Engineer: The target is a ParB/Sulfiredoxin domain-containing protein from Streptosporangiaceae: MNRGGGWVNADATAALGGQDHARAAEVEWFQMLAWRWNVSQAKQITAGRTPNGVITTAEWRGMLRMVVIDEIHAESVDLSEPLIAVPVPSGGPLIIDGWHRLHKALSSETETLRAHLLSVDEELTCRMFGGEKGHGWR

The starting nanobody, numbered sequentially along its chain, is: QVQLQESGGGLVQAGGSLRLSCAASAAISRFFSVGWYRQAPGKERAAAAAAFGDRITLAADSVKGRFTISRDNAKNTVYLQMNSLKPEDTAVYYCAAARYSSADLDYWGQGTQVTVSS

The predicted pose of the binder on its target:
């Protein structure tokens, strides 16, 4: 089981110098500012689905520089596994799972990646907090 | 190191508009994220709108279509345009920013009061 995926804030697990992909019983999540999404749930929702979107990798190069990437993990990811992204008011869709795949794709000059684009209702279902679902911190 | 100062709050009638400004003492374009938070009396502080990098914006569903966040990098200023204001929007509004991709907001302004009368 995975302990984390995509973009995460620093926590005690990350402070130990790596990820432990072999022993995850915890919910995988992605957070940006005061919005957090349950990636484990998004993976359940999209399980067995045909990807319904395509991400042009070069368009995300700027944002990738702001995401924490485990370079060793990025070497092992499978580019055929679709990304997961959610709708946002503008600039989207926002990738919530697959930032390491995006990193690998850009390094290997892969132009596009397939993605599951969640619906508005599915995004709200996966949203753990942010906006109307309550508070970020404190 | 970085200081944020809000302005533009005040009293407005329901249905009206206000534009809040957040002036930064350093280049705002270098922040990973900037956002506006609000706190009504007796309530916890909650996110209203945020910008992530130079591309993505987020907004609470209660303000979608009414509130728009933007940046003016030349003036080191972040704006919150608030239209179609409702009494429920009455709160102290805070500007906040983070330099890195973390959940912790590194810098906060002092707040500006917005009061929407019915």
């Amino acid at each position: 089981m995975n302990r984390g995926g995509g973009w995460v804030n620093a926590d005690a697990t990350a402070a130990l110098g790596g990820q432990d992909h072999a022993r995850a019983a915890e919910v995988e999540w992605f957070q940006m500012l005061a919005w957090r999404w349950n990636v484990s749930q998004a993976k359940q929702i999209t399980a067995g689905r045909t990807p319904n979107g395509v991400i042009t990798t070069a368009e995300w190069r700027g944002m990738l520089r702001m995401v924490v990437i485990d370079e060793i993990h990025a070497e092992s990811v499978d580019l055929s596994e679709p990304l997961i992204a959610v709708p946002v008011p503008s600039g989207g869709p926002l990738i919530i799972d697959g930032w390491h795949r995006l990193h690998k794709a850009l390094s290997s000059e892969t132009e596009t990646l397939r993605a599951h684009l969640l619906s508005v209702d599915e995004e709200l279902t996966c949203r753990m907090f942010g906006g109307e679902k309550g508070h970020g911190w404190r | 190191q970085v200081q944020l100062q809000e302005s533009g709050g005040g009293l407005v009638q329901a249905g009206g508009s206000l534009r809040l400004s957040c002036a930064a003492s350093a280049a705002i374009s270098r922040f990973f994220s900037v956002g506006w938070y609000r706190q009504a009396p007796g309530k916890e502080r909650a996110a209203a709108a945020a910008a992530f990098g130079d591309r993505i914006t987020l907004a609470a569903d209660s303000v979608k279509g009414r509130f728009t966040i933007s940046r003016d990098n030349a003036k080191n200023t972040v704006y919150l345009q608030m239209n179609s204001l409702k009494p429920e929007d009455t709160a102290v509004y805070y500007c906040a920013a983070a330099r890195y991709s973390s959940a912790d907001l590194d810098y906060w302004g002092q707040g500006t009061q917005v009061t929407v009368s019915s």

Analyst: Every structure and outcome here comes from computer prediction, and nothing is measured in a lab.

Engineer: What does F52D/S101E do to the binder?

Analyst: Predicted binding is sharply reduced. In the starting design, F52 in CDR2 rests against target M32 and M63, and S101 in CDR3 meets target W7. The candidate cannot be placed reliably. A carboxylate probably suits those methionines poorly, though either change could be responsible.

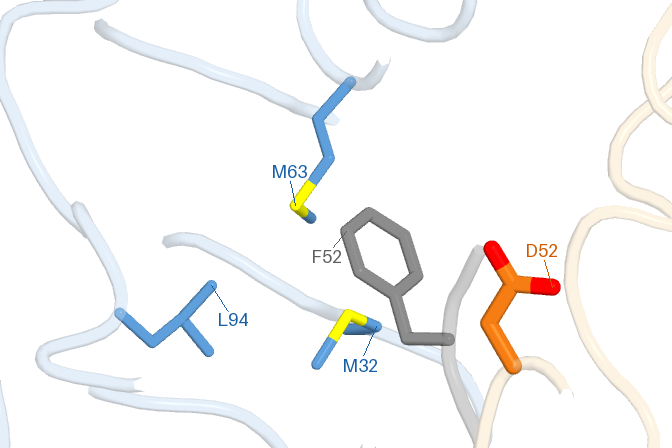
F52D on the earlier pose near target M32, M63 and L94, with the old side chain gray, the new one orange and target residues blue. In every panel, a dashed line is a polar contact in that particular model; some don't hold up in repeat predictions, and the text doesn't count them.

Engineer: And F32Y, in CDR1?

Analyst: The modelled interaction gets stronger, making this the current lead. F32 lies against target W7 and M66, whereas Y32, with its added hydroxyl, holds no consistent contact. The contacts don't explain the gain.

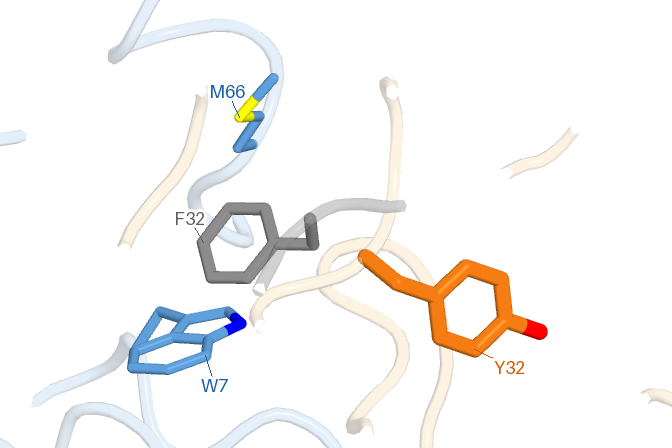
F32Y beside target W7 and M66.

Engineer: How does I56S fare on that background?

Analyst: It underperforms badly in silico. I56 in CDR2 nestles among target M32, W60, M63, V88, G91 and L94, a largely hydrophobic pocket. With serine, no dependable complex emerges, most likely because a small polar side chain leaves that pocket unfilled.

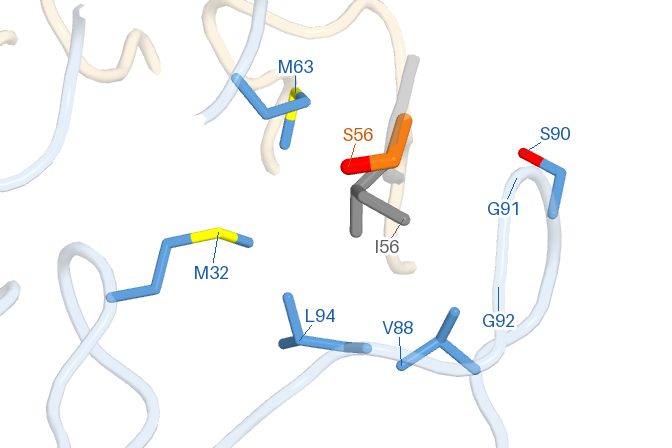
I56S on the earlier pose, among target M32, M63, V88, G91 and L94.

Engineer: What about R55T/Y100F?

Analyst: The pair is predicted to impair binding severely. In the current lead, R55 in CDR2 hydrogen bonds to the backbone of target E59 and G91 while lying along W60 and M63. Y100 in CDR3 touches target M66. The candidate's placement is uncertain. Threonine lacks arginine's reach, making it the likelier cause, but the changes aren't separated.

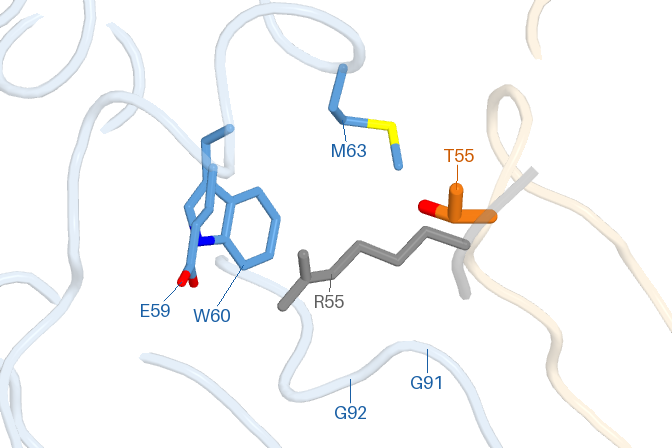
R55T with target E59, W60, M63 and G91.

Engineer: Suppose we take F52L/R55S/S101N/D104G.

Analyst: The modelled interaction gets much weaker, with no trustworthy binding geometry. The changes remove the F52 ring, which now touches target W7, M32, M63 and M66, along with the R55 guanidinium. Binder S101 and D104 have no regular partners in the current lead, so I suspect the CDR2 losses.

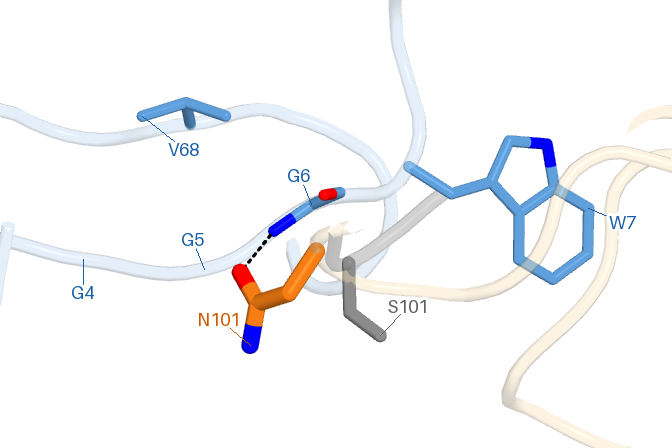
S101N near target G4, G5, G6 and W7.

Engineer: What happens with T57N/A103L?

Analyst: Predicted binding is reduced. In CDR2, N57 keeps the hydrogen bonding that T57 makes to target S90, including the backbone pairing. In CDR3, L103 reaches target Q31, where A103 has no stable contact. Those contacts don't account for the decline, and they show that an added contact need not mean a better design.

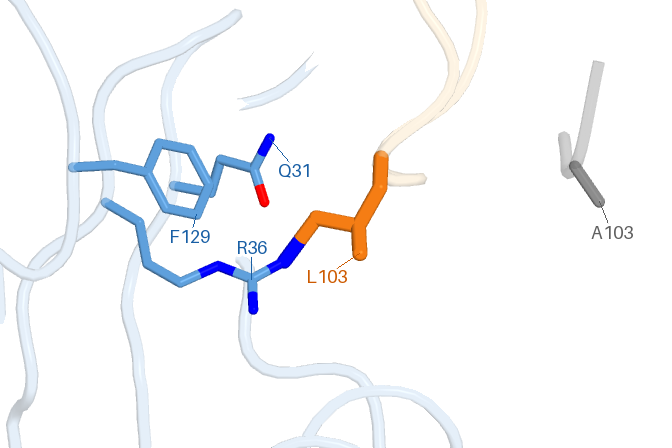
A103L near target Q31, R36 and F129, with the old binder laid onto the new pose.

Engineer: How about S33E/G35R/Y100A/S102G?

Analyst: This candidate falls far behind in silico and has no reliable docking position. In the current lead, CDR1 residues S33 and G35 graze target L33, Y100 meets target M66, and S102 has no lasting partner. Placing charges beside a leucine could be costly, as could losing the ring at 100.

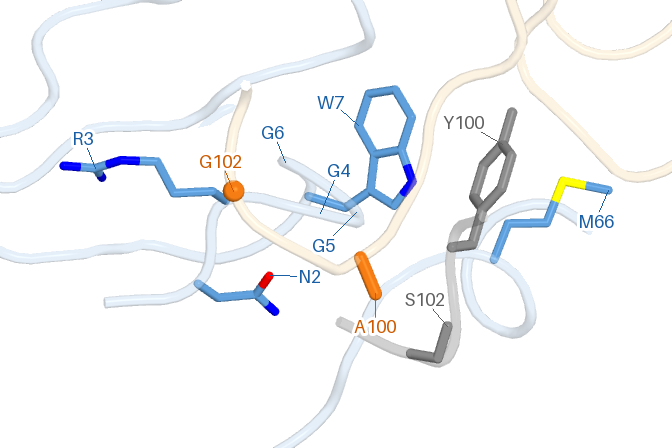
Y100A/S102G on the earlier pose, near target N2 through W7 and M66.

Engineer: And R55I alone?

Analyst: It is predicted to impair binding greatly, leaving the complex poorly defined. Isoleucine is hydrophobic, but its side chain cannot donate arginine's hydrogen bonds to the backbone of target E59 and G91. This change isolates position 55 and suggests that length and a polar tip matter there.

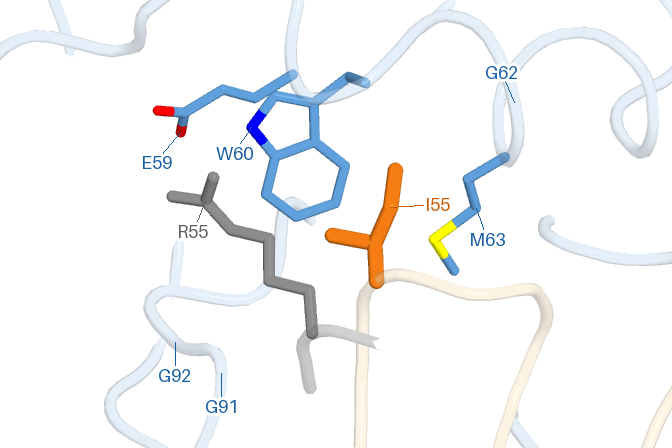
R55I beside target E59, W60, M63 and G91.

Engineer: What comes of G35I/R99D?

Analyst: Predicted binding is improved, and this becomes the current lead. I35 sits against target L33, which glycine only brushes. Neither arginine nor aspartate at CDR3 position 99 holds a contact. The binder also shifts: framework R38 gains a salt bridge to target E132, A60 meets that same glutamate, and T57 adds a hydrogen bond to the target S90 backbone. Binder R45 and W108 let go of target H135 and W137, respectively. The new seating may explain the gain, but neither change can be credited alone.

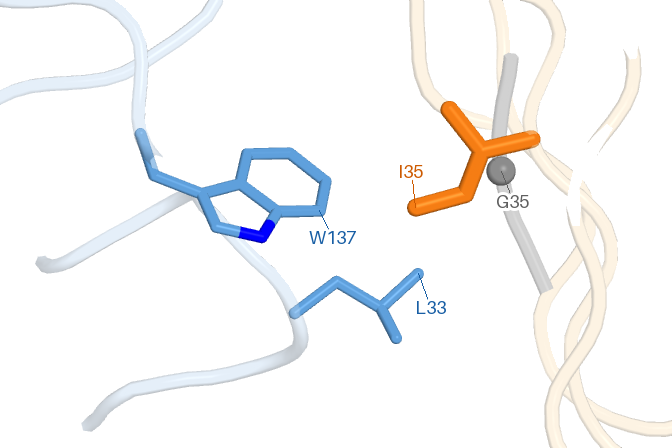
G35I with target L33 and W137.

Engineer: From there, what does Y32E/I35L/L58F/Y100L do?

Analyst: The modelled interaction weakens drastically, and no convincing arrangement remains. In the current lead, Y32 and Y100 both touch target M66, I35 meets target L33, and L58 in CDR2 fits against target M32, W35, W37 and V88. Removing both rings may uncover the methionine, while phenylalanine may crowd the leucine's site.

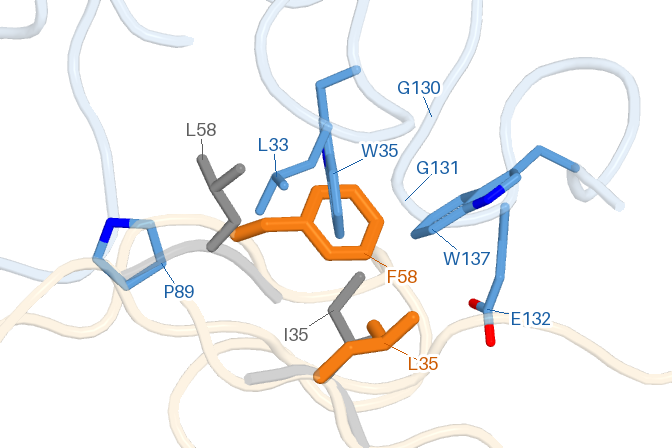
L58F/I35L on the earlier pose, near target L33, W35, P89 and W137.

Engineer: And I35G/F52Y/Y100F/D104E?

Analyst: It outperforms the current lead in silico and takes its place. Y52 keeps target M32, L33 and M66, trading M63 for W35. F100 retains target M66 and adds R65, while E104 in CDR3 skims target W7 and R138, where aspartate has no firm contact. Restoring G35 gives up its hold on target L33, so isoleucine is dispensable in this combination.

Elsewhere, binder Y32 gains target L33, R55 forms a salt bridge with target E59, and binder K64 meets target P89. Binder A50 and A60 lose target W35 and G131, respectively. Better aromatic coverage may help, but no change is isolated.

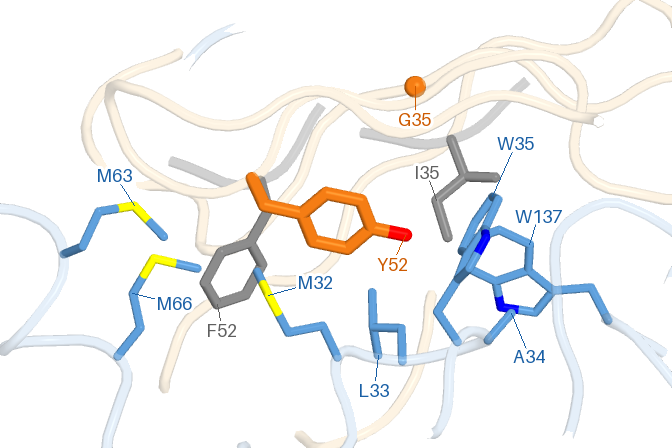
F52Y/I35G among target M32, L33, W35, M63 and M66.

Engineer: How does Y32K/D54S/S102K/L105V compare?

Analyst: Predicted binding drops steeply. K32 keeps target M66 but loses tyrosine's contacts with W7 and L33. In CDR2, S54 loses aspartate's contact with target G62. In CDR3, K102 gives up serine's faint touch on target W7, and V105 keeps target W137 but loses L33. As the binder shifts, Y52 exchanges target L33 and W35 for M63, F100 leaves target R65, and A60 regains target G131. Uncovering the hydrophobic patch around target L33 is a plausible cause.

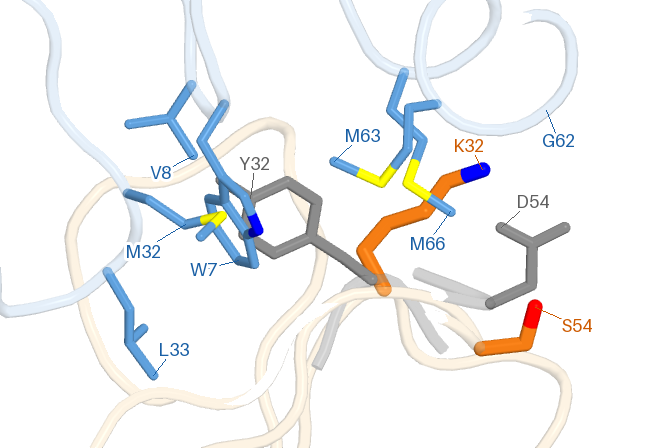
Y32K/D54S near target W7, L33, G62 and M66.

Engineer: What about Y52K/G53D/R55D/D99I?

Analyst: These changes are predicted to impair binding heavily, with no credible placement. Lysine replaces a ring that covers hydrophobic target residues, and D53 adds charge where glycine skirts target M63 and M66. D55 could repel target E59, arginine's salt-bridge partner. D99 only grazes target W7, so the CDR2 changes look more suspect.

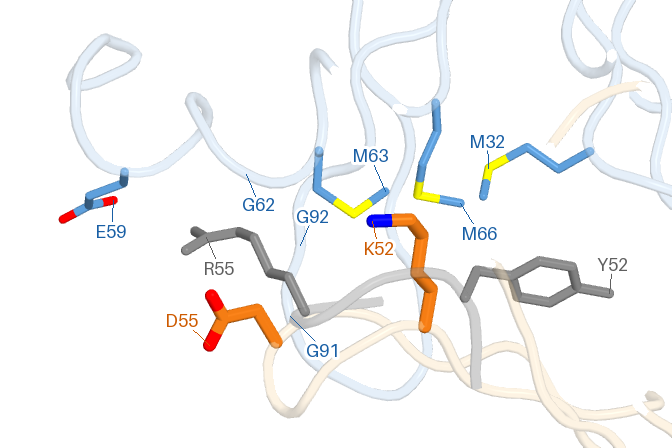
Y52K/R55D on the earlier pose, near target M32, E59, M63, M66 and G91.

Engineer: And A59Y/D99F?

Analyst: The pair underperforms by a wide margin in silico, and its position on the target is unresolved. Binder A59 in CDR2 lightly touches target W35, P89 and G131, and D99 brushes target W7. There may be too little room for a large ring at one or both sites.

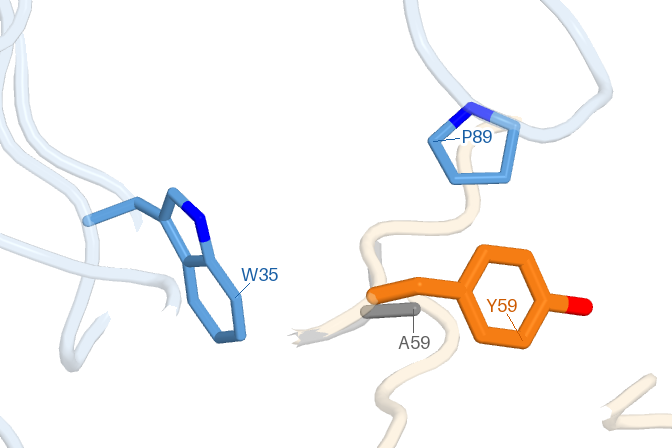
A59Y on the earlier pose, beside target W35 and P89.

Engineer: What does I56R/A59G/S101Q/S102G give?

Analyst: The modelled interaction gets far weaker, with no well-defined complex. Binder A59 and S102 make only glancing contacts, and S101 has none that persists. I56, however, fills the pocket of target W60, M63, V88, G91 and L94. Burying a charge there is the likeliest problem, consistent with I56S.

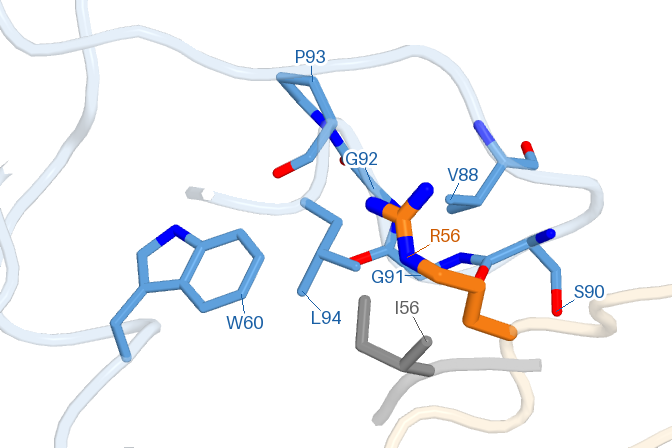
I56R on the earlier pose, among target W60, V88, G91 and L94.

Engineer: Which design comes out best overall?

Analyst: The one carrying F32Y/F52Y/R99D/Y100F/D104E. Its predicted binding is greatly improved over the start, and its interface is modelled with confidence: QVQLQESGGGLVQAGGSLRLSCAASAAISRFYSVGWYRQAPGKERAAAAAAYGDRITLAADSVKGRFTISRDNAKNTVYLQMNSLKPEDTAVYYCAAADFSSAELDYWGQGTQVTVSS

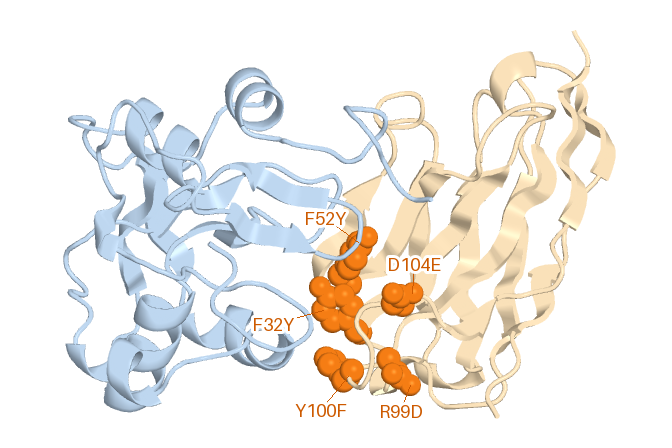
The final complex, with the target pale blue, the binder pale orange and side chains that differ from the start as orange spheres.

Engineer: So what does this target want from a binder?

Analyst: The predictions favor an interface centered on CDR2. The clearest evidence supports hydrophobic I56 in the pocket of target W60, M63, V88 and L94, and arginine at 55 reaching target E59 and the G91 backbone. Beside them, binder T57 hydrogen bonds to target S90, and L58 rests on target W35, W37 and V88.

They also favor aromatic rings at binder 32, 52 and 100 around target M66, with Y32, Y52 and L105 covering target L33. Framework R38 and D61 add salt bridges to target E132 and R127, respectively, though neither is changed in any candidate.

Avoid small polar or charged residues at 56 and shorter side chains at 55. With less certainty, since the evidence comes from combined changes, avoid charges in place of the aromatic rings and extra bulk at binder 58, 59 or 99.